Mutating a minibinder against an AbiEii/AbiGii family toxin

The target is a nucleotidyl transferase AbiEii/AbiGii toxin family protein from Pirellulaceae.

Target sequence: MNSNFRDMLFMLADENADFMIVGAYALAFHGIPRATGDFDLFLRGTPENAERVWRALVKFKAPLNQITKQDLSYPRWGLTFGIEPSRIDLMTDISGVDFDAAWNNRIFTMIEERLFPVMGLVDLLANKRAAGRPKDVYDVMLLENKIKEANRKAD

Starting binder sequence: MEIFRFKGNEDEIEKLIEKLKEKYGEVDVTTEEEEEEGEPVKKIKIKVKNLIIKIVIKGDWFIILYIFQ

The predicted pose of the binder on its target:
């Protein structure tokens, strides 16, 4: 894992921000490996959580020129930053998924002896279906198969 | 909005502005250039309807924020 991605995770967790890992890294943690330079996080879009996220971004030393704490207090925002070829994406609104519903279905992954929340398979599938990009068609198939496997093992 | 997919270079910013104009018509763009610790910093603010986009390019770093008000 890229050290910037790990640092962002640790600083968000240290500030008790509500977030979960989504996108390609979430797929990888479910056993669906995808090559990516991006690290995608889904965050609760409340003013209280925005305060926690802001403190994490300050500790991370993100280049926050002209960006303010108040900007993050709106319910719907997205923040992308990084140095090529890697970037971190923070989003409070993603297609096809409600944060509270996904929060209730989250799983956990172990990274350097700490647990971090990851979006569940059903919600990842809903997100990929709603996004509807050509590259998402294959991910939908893999997620559908993964969910079928999980259901058979639970029976 | 597909802001998260472009590379954050100036060509991609121009493409973003053109896409917003095609979709919404009116787009307010403000660009400021400054220097911090000997490093050039470019700041771009785009306003269209209830969407605000703030872009910062500093050295090899970039940051893009979008807000729906």

All structures and outcomes here come from computed predictions of the interface, not from measurements.

Step 1 applies L65S+F68Y to the starting design, our first baseline, and is expected to reduce affinity sharply. Binder Leu65, on the fourth strand, lies against target Ile67, Asp71, Trp77 and Leu79, and serine only grazes that largely hydrophobic patch. Binder Tyr68 keeps the backbone hydrogen bond and packing that phenylalanine has with target Arg76, so the serine is the likelier cause.

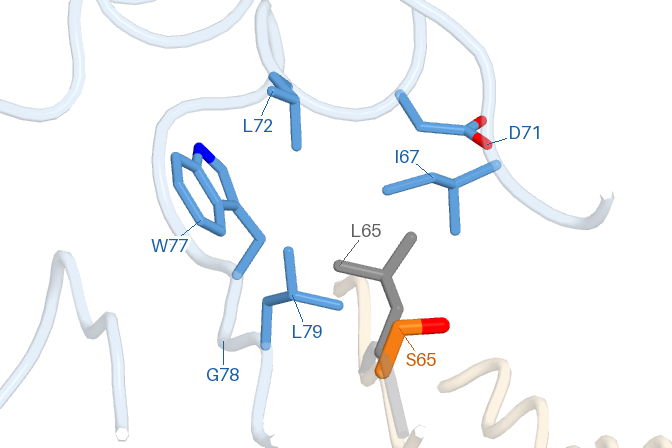
L65S near target Ile67, Asp71, Trp77 and Leu79, with the old side chain gray, the new one orange and target residues blue. Each close-up shows one of several predicted models, with close polar atoms joined by dashes; the text counts only contacts that most of the models share.

Step 2, F6Y+L65A, leaves predicted affinity about the same. Binder Ala65 still rests on target Ile67 but gives up leucine's other contacts. In a binder loop, the backbone hydrogen bond to target Arg87 passes from position 6 to Arg5. Alanine and serine are similar in size, which suggests that polarity at position 65 costs more than lost bulk. The baseline stays.

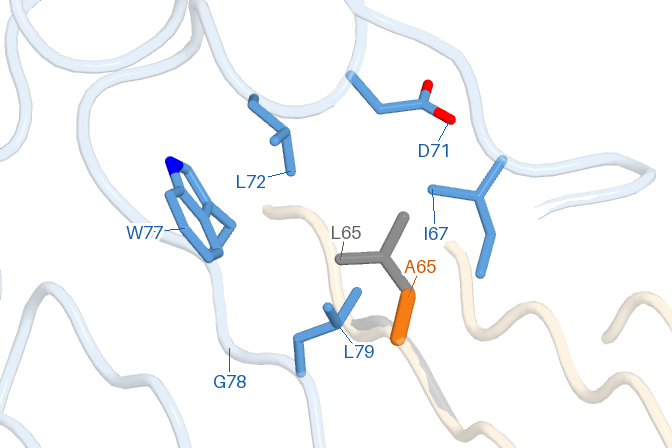
L65A beside target Ile67, Trp77 and Leu79.

In step 3, K54P+K58R is expected to give a much weaker binder. Binder Lys54, on the third strand, normally hydrogen bonds to the backbone of target Gln66 and forms a salt bridge with target Asp71, while Lys58 hardly reaches the target. The variant cannot be placed reliably, so its contacts are unknown. Proline lacks a backbone NH and may disrupt the strand.

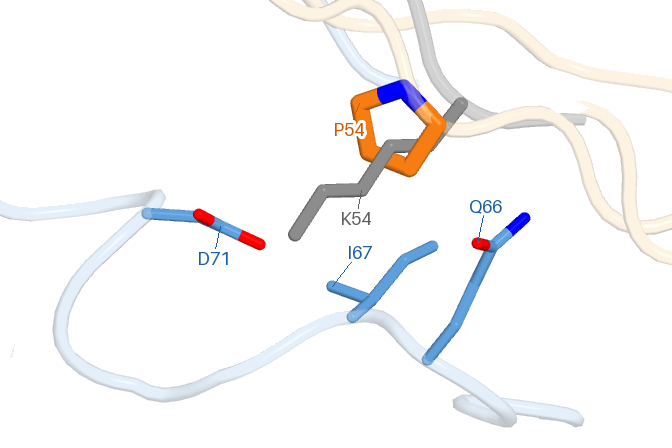
K54P laid onto the earlier design's pose, with target Gln66, Ile67 and Asp71.

Step 4 tries F6L+K45D, with little change in expected affinity. Binder Leu6 loses the backbone bond to target Arg87, and Asp45 drops lysine's faint contact with target Gln66. The backbone bonds from binder Ile44 and Ile55 to that glutamine also disappear, so they seem dispensable. Neither mutation is kept.

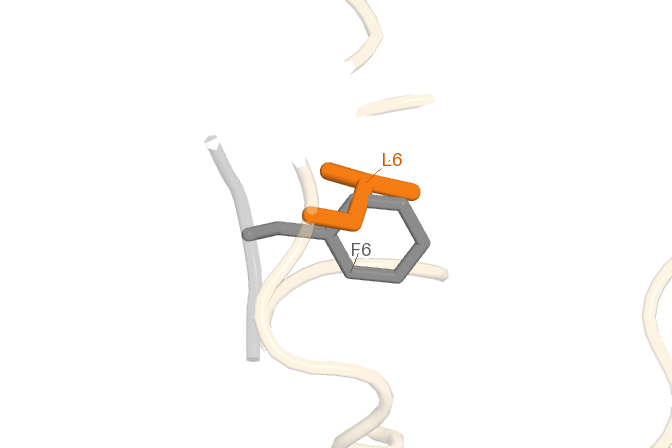
F6L, with no target residue near enough to be drawn.

E36L+L65R, in step 5, is expected to reduce affinity greatly. It removes the hydrogen bond from binder Glu36 to target Asn65 and puts a charge where binder Leu65 meets hydrophobic side chains. No dependable binding pose emerges. The cost of burying arginine is a plausible reason, though the two mutations are not separated.

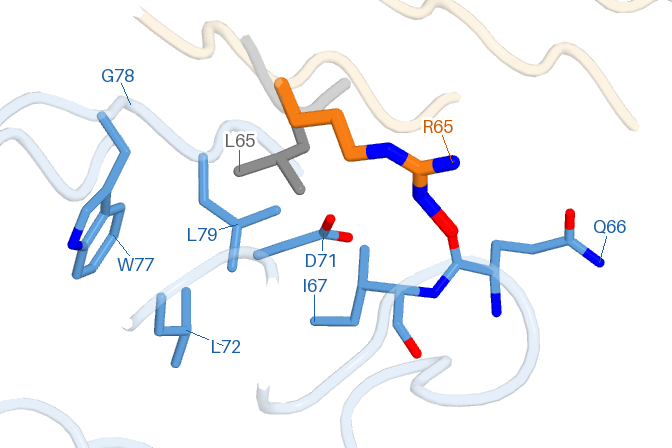
L65R with target Ile67, Asp71, Trp77 and Leu79.

Step 6 introduces K54H+I63M, and predicted affinity holds roughly level. Binder His54 has no lasting contact in place of lysine's bonds to target Gln66 and Asp71. Binder Met63 loses target Pro63 but still covers target Ile67, Leu79 and Phe81, as suits a flexible hydrophobic side chain. The salt bridge looks optional, and the baseline is unchanged.

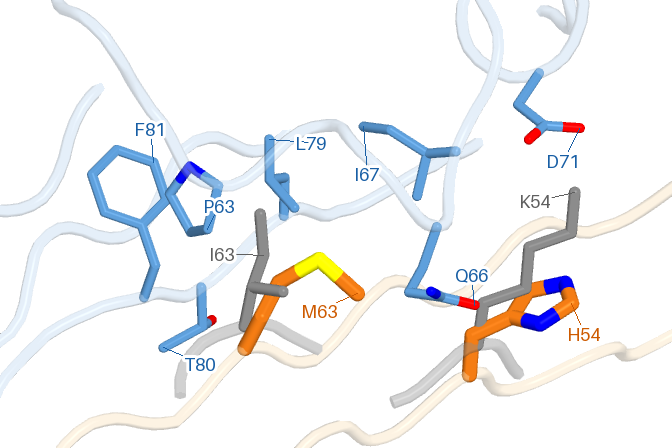
I63M and K54H among target Pro63, Gln66, Ile67, Asp71, Leu79 and Phe81.

With K54M+F68L, step 7 is expected to bind about as well as the baseline. Binder Met54 trades lysine's polar bonds for packing against target Gln66 and Ile67. Binder Leu68 retains both the backbone bond and the packing with target Arg76, so an aromatic ring seems unnecessary there. The pair is not carried forward.

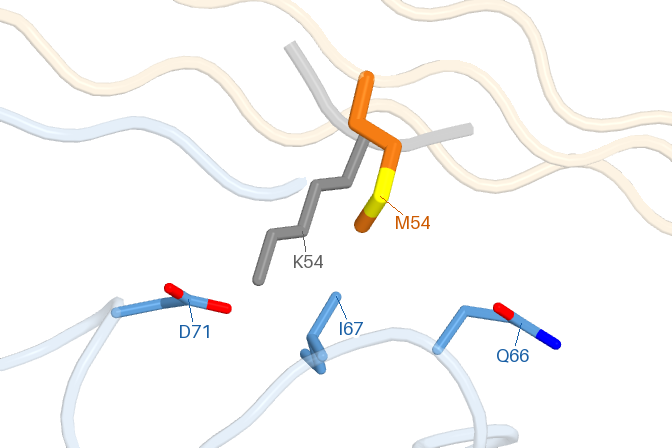
K54M next to target Gln66, Ile67 and Asp71.

Step 8 tries K43N+I64L, which is expected to enhance affinity. Binder Asn43 leans on target Gln66 as lysine does, and binder Leu64 preserves the backbone bond to target Thr80. Elsewhere, binder Lys54 gains packing against target Asp71. These small differences do not really explain the gain, and neither mutation can be credited alone. Both enter the baseline.

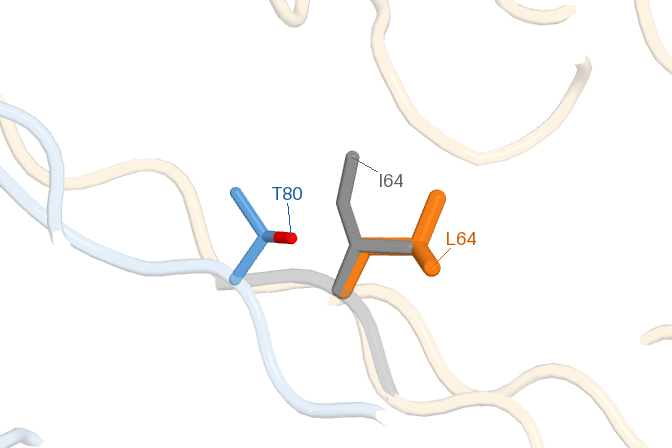
I64L beside target Thr80.

In step 9, F6L+W61F makes no clear difference to predicted affinity. Binder Leu6 keeps its backbone bond to target Arg87 this time. At the start of the fourth strand, binder Phe61 covers target Pro63, Phe81, Gly82 and Ile83, missing only tryptophan's contact with target Phe60. The larger ring appears to add little, and the baseline stays.

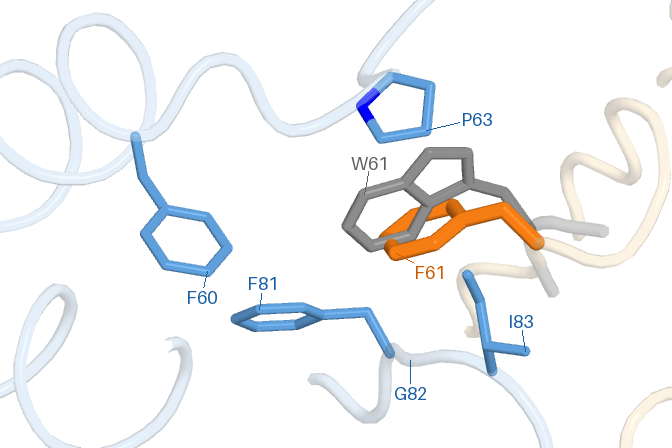
W61F with target Phe60, Pro63, Phe81, Gly82 and Ile83.

Step 10, R5D+D60Y, is expected to be neutral for affinity. Binder Arg5 forms salt bridges with target Asp38, Asp40 and Asp89 but sits near the like charge of target Arg87. Asp5 pairs with target Arg133 instead, perhaps an even trade on a surface offering both charges. Binder Tyr60 touches target Ile83 just as aspartate does. Neither mutation is adopted.

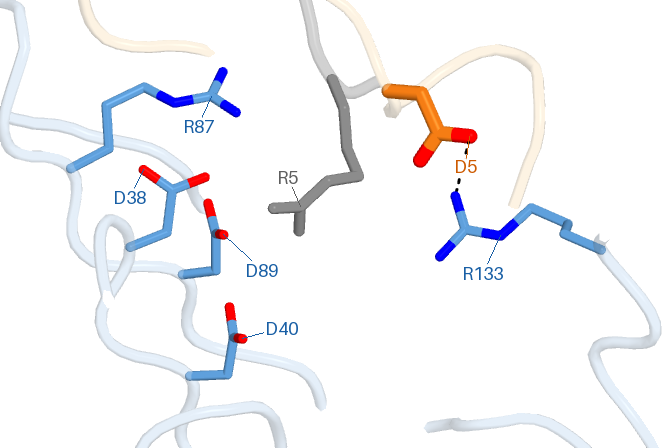
R5D among target Asp38, Asp40, Arg87, Asp89 and Arg133.

Step 11 brings K54Y+F68H, and the result is expected to be a weaker binder. Binder Tyr54 replaces the salt bridge to target Asp71 with a hydrogen bond and leaves target Gln66, which also loses its bonds to binder Ile44 and Ile55. Binder His68 maintains the contacts with target Arg76. Similar losses are tolerated in step 6, so the contacts leave this drop unexplained.

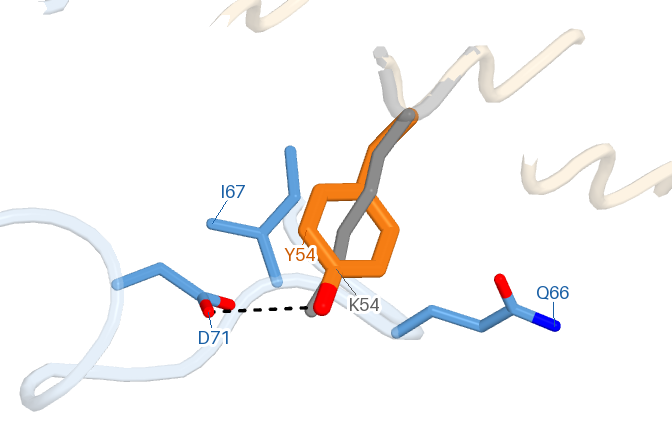
K54Y near target Gln66, Ile67 and Asp71.

For K54Q+L65S in step 12, a large reduction in affinity is expected. Binder Gln54 keeps only packing with target Gln66, and binder Ser65 reaches only target Ile67, leaving Asp71, Trp77 and Leu79. Since histidine and methionine are tolerated at position 54, suspicion again falls on a hydroxyl facing the hydrophobic patch.

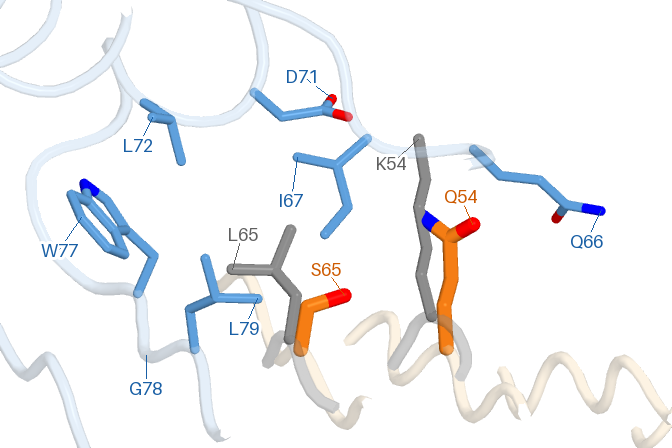
L65S and K54Q with target Gln66, Ile67, Asp71, Trp77 and Leu79.

Step 13 places I44V+K45Y on the second strand, and predicted affinity barely moves. Binder Val44 loses the backbone bond to target Gln66, while Tyr45 only brushes that residue, as lysine does. Neither side chain seems to contribute much at the interface, and the baseline stands.

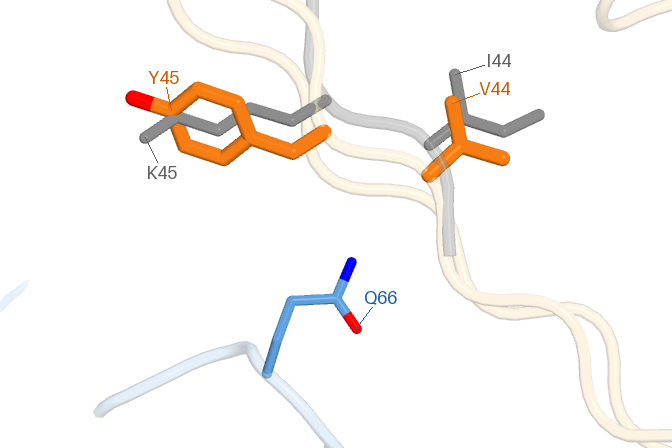
I44V and K45Y beside target Gln66.

In step 14, I44V+W61Q is expected to make a stronger binder. Binder Val44 holds the backbone bond to target Gln66. Binder Gln61 touches only target Phe81 and Ile83, a smaller footprint than tryptophan's, while binder Ile63 newly reaches target Ala62. Removing the bulky ring may let the strand settle differently. Step 13 points toward W61Q as the cause but does not isolate it. Both mutations join the baseline.

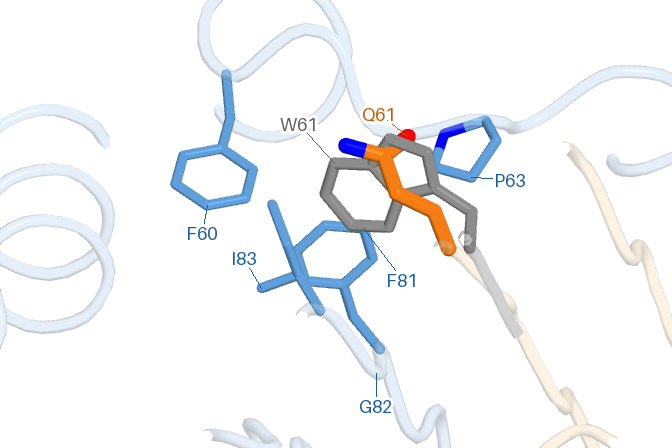
W61Q with target Phe60, Pro63, Phe81, Gly82 and Ile83.

Step 15, D60K+Q69E, is expected to enhance affinity. Binder Lys60, like the aspartate before it, only skims target Gly82, Ile83 and Glu84. Binder Glu69 stays against target Tyr74 but loses glutamine's hydrogen bond to it. A positive charge near target Glu84 could help, but no salt bridge appears and the contacts do not account for the gain. The pair is carried forward.

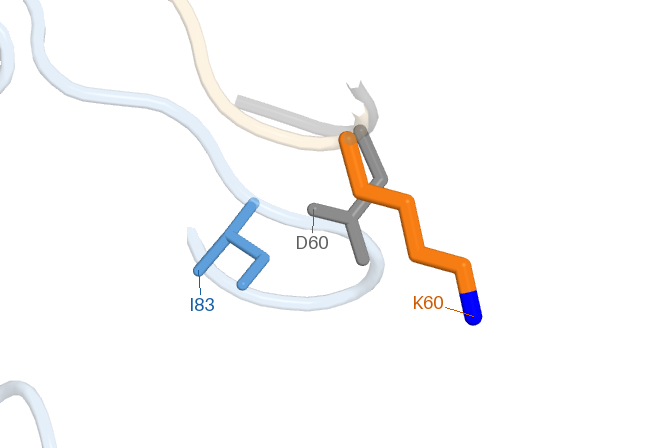
D60K next to target Ile83.

With F62H+L65R, step 16 is expected to yield a far weaker binder. In the baseline, binder Phe62 lies over target Thr80 and Gly82 and shares a backbone bond with the glycine, while binder Leu65 contacts target Ile67, Asp71, Leu72, Trp77 and Leu79. The variant has no trustworthy placement. This echoes step 5 and makes the shared arginine the main suspect.

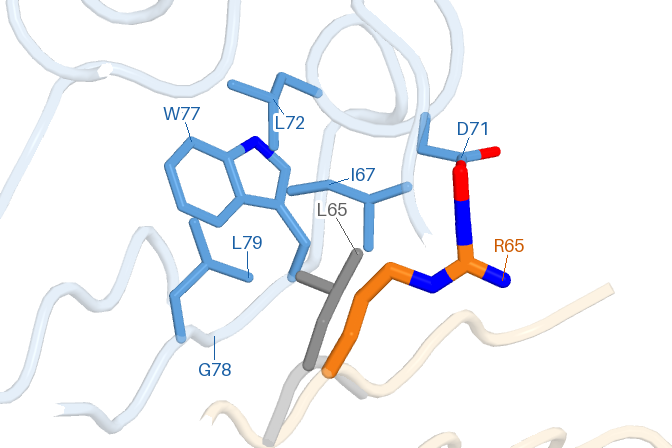
L65R among target Ile67, Asp71, Leu72, Trp77 and Leu79.

Step 17 tests F62N+I67R, which is expected to reduce affinity. Binder Asn62 gains a hydrogen bond to target Arg87 but loses phenylalanine's packing and the backbone bond to target Gly82. Binder Arg67 keeps isoleucine's contacts with target Asp71 and Tyr74, adding a salt bridge to the first, a hydrogen bond to the second and packing against target Trp77. The new polar bonds apparently do not offset the costs.

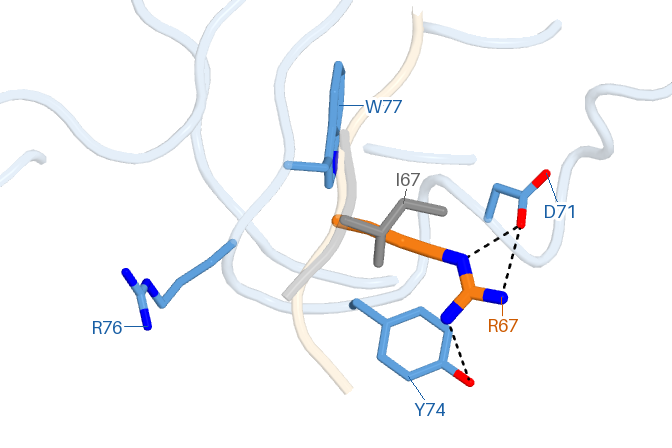
I67R with target Asp71, Tyr74, Arg76 and Trp77.

From E34G+F62L in step 18, a weaker binder is expected. Binder Gly34 loses glutamate's hydrogen bond to target Asn65, and glycine may also loosen the first strand. Binder Leu62 retains the backbone bond to target Gly82, but its packing moves from target Thr80 and Gly82 to Arg87. Either mutation could be responsible.

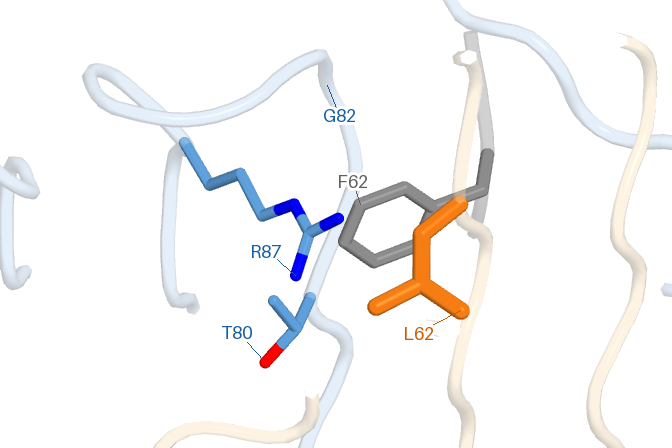
F62L near target Thr80, Gly82 and Arg87.

Step 19 combines I67R+F68Q and is expected to reduce affinity. Binder Arg67 makes the same added contacts as in step 17. Binder Gln68 keeps the backbone bond to target Arg76 but swaps packing for another hydrogen bond. Meanwhile, binder Leu65 loses target Leu72 and Trp77. Both Arg67 variants fall behind, perhaps because stripping water from arginine costs more than its bonds return, though each carries a second mutation.

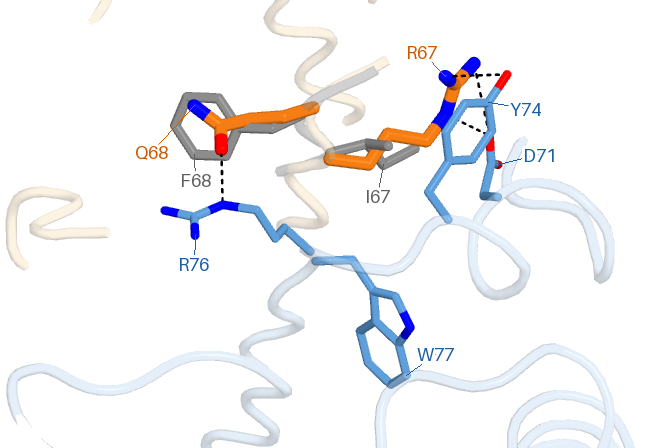
I67R and F68Q beside target Asp71, Tyr74, Arg76 and Trp77.

The best design is the baseline from step 15, carrying K43N+I44V+D60K+W61Q+I64L+Q69E. It is expected to be a much stronger binder than the start, and its interface is predicted with confidence.

Final binder sequence: MEIFRFKGNEDEIEKLIEKLKEKYGEVDVTTEEEEEEGEPVKNVKIKVKNLIIKIVIKGKQFILLYIFE

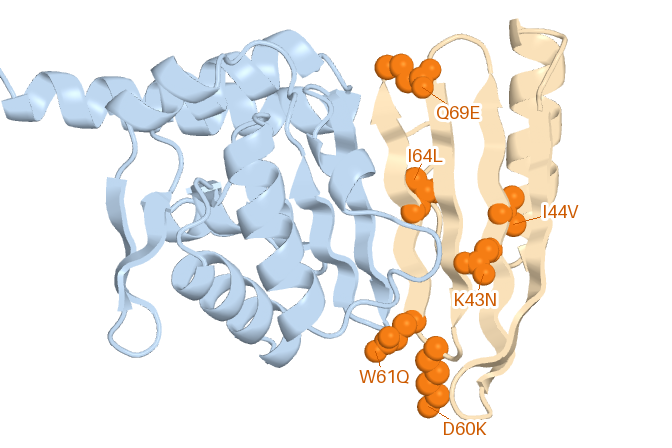
The whole final complex, with the target pale blue, the binder pale orange and side chains that differ from the start as orange spheres.

The predictions favor a binder whose fourth strand pairs with a target strand, through backbone bonds from binder positions 62, 64, 66 and 68 to target Gly82, Thr80, Gly78 and Arg76. Between these, binder positions 63 and 65 should offer nonpolar side chains to the patch around target Ile67 and Leu79. Isoleucine or methionine serves at 63, and leucine or even alanine at 65. Phenylalanine at 62, isoleucine at 67 and phenylalanine or leucine at 68 are the safest choices, although all the evidence comes from paired mutations.

Around that core, the predictions allow more freedom. Binder Lys54 engages target Gln66 and Asp71, yet histidine or methionine can replace it, and positions 5, 6 and 45 tolerate quite different side chains. The predicted gains come from binder Asn43 with Leu64, Val44 with Gln61, and Lys60 with Glu69, all of which leave the central hydrophobic side chains in place. The models argue most strongly against serine or arginine at 65, and probably proline at 54. They also disfavor trading the fourth strand's hydrophobic side chains at 62, 67 and 68 for extra polar bonds.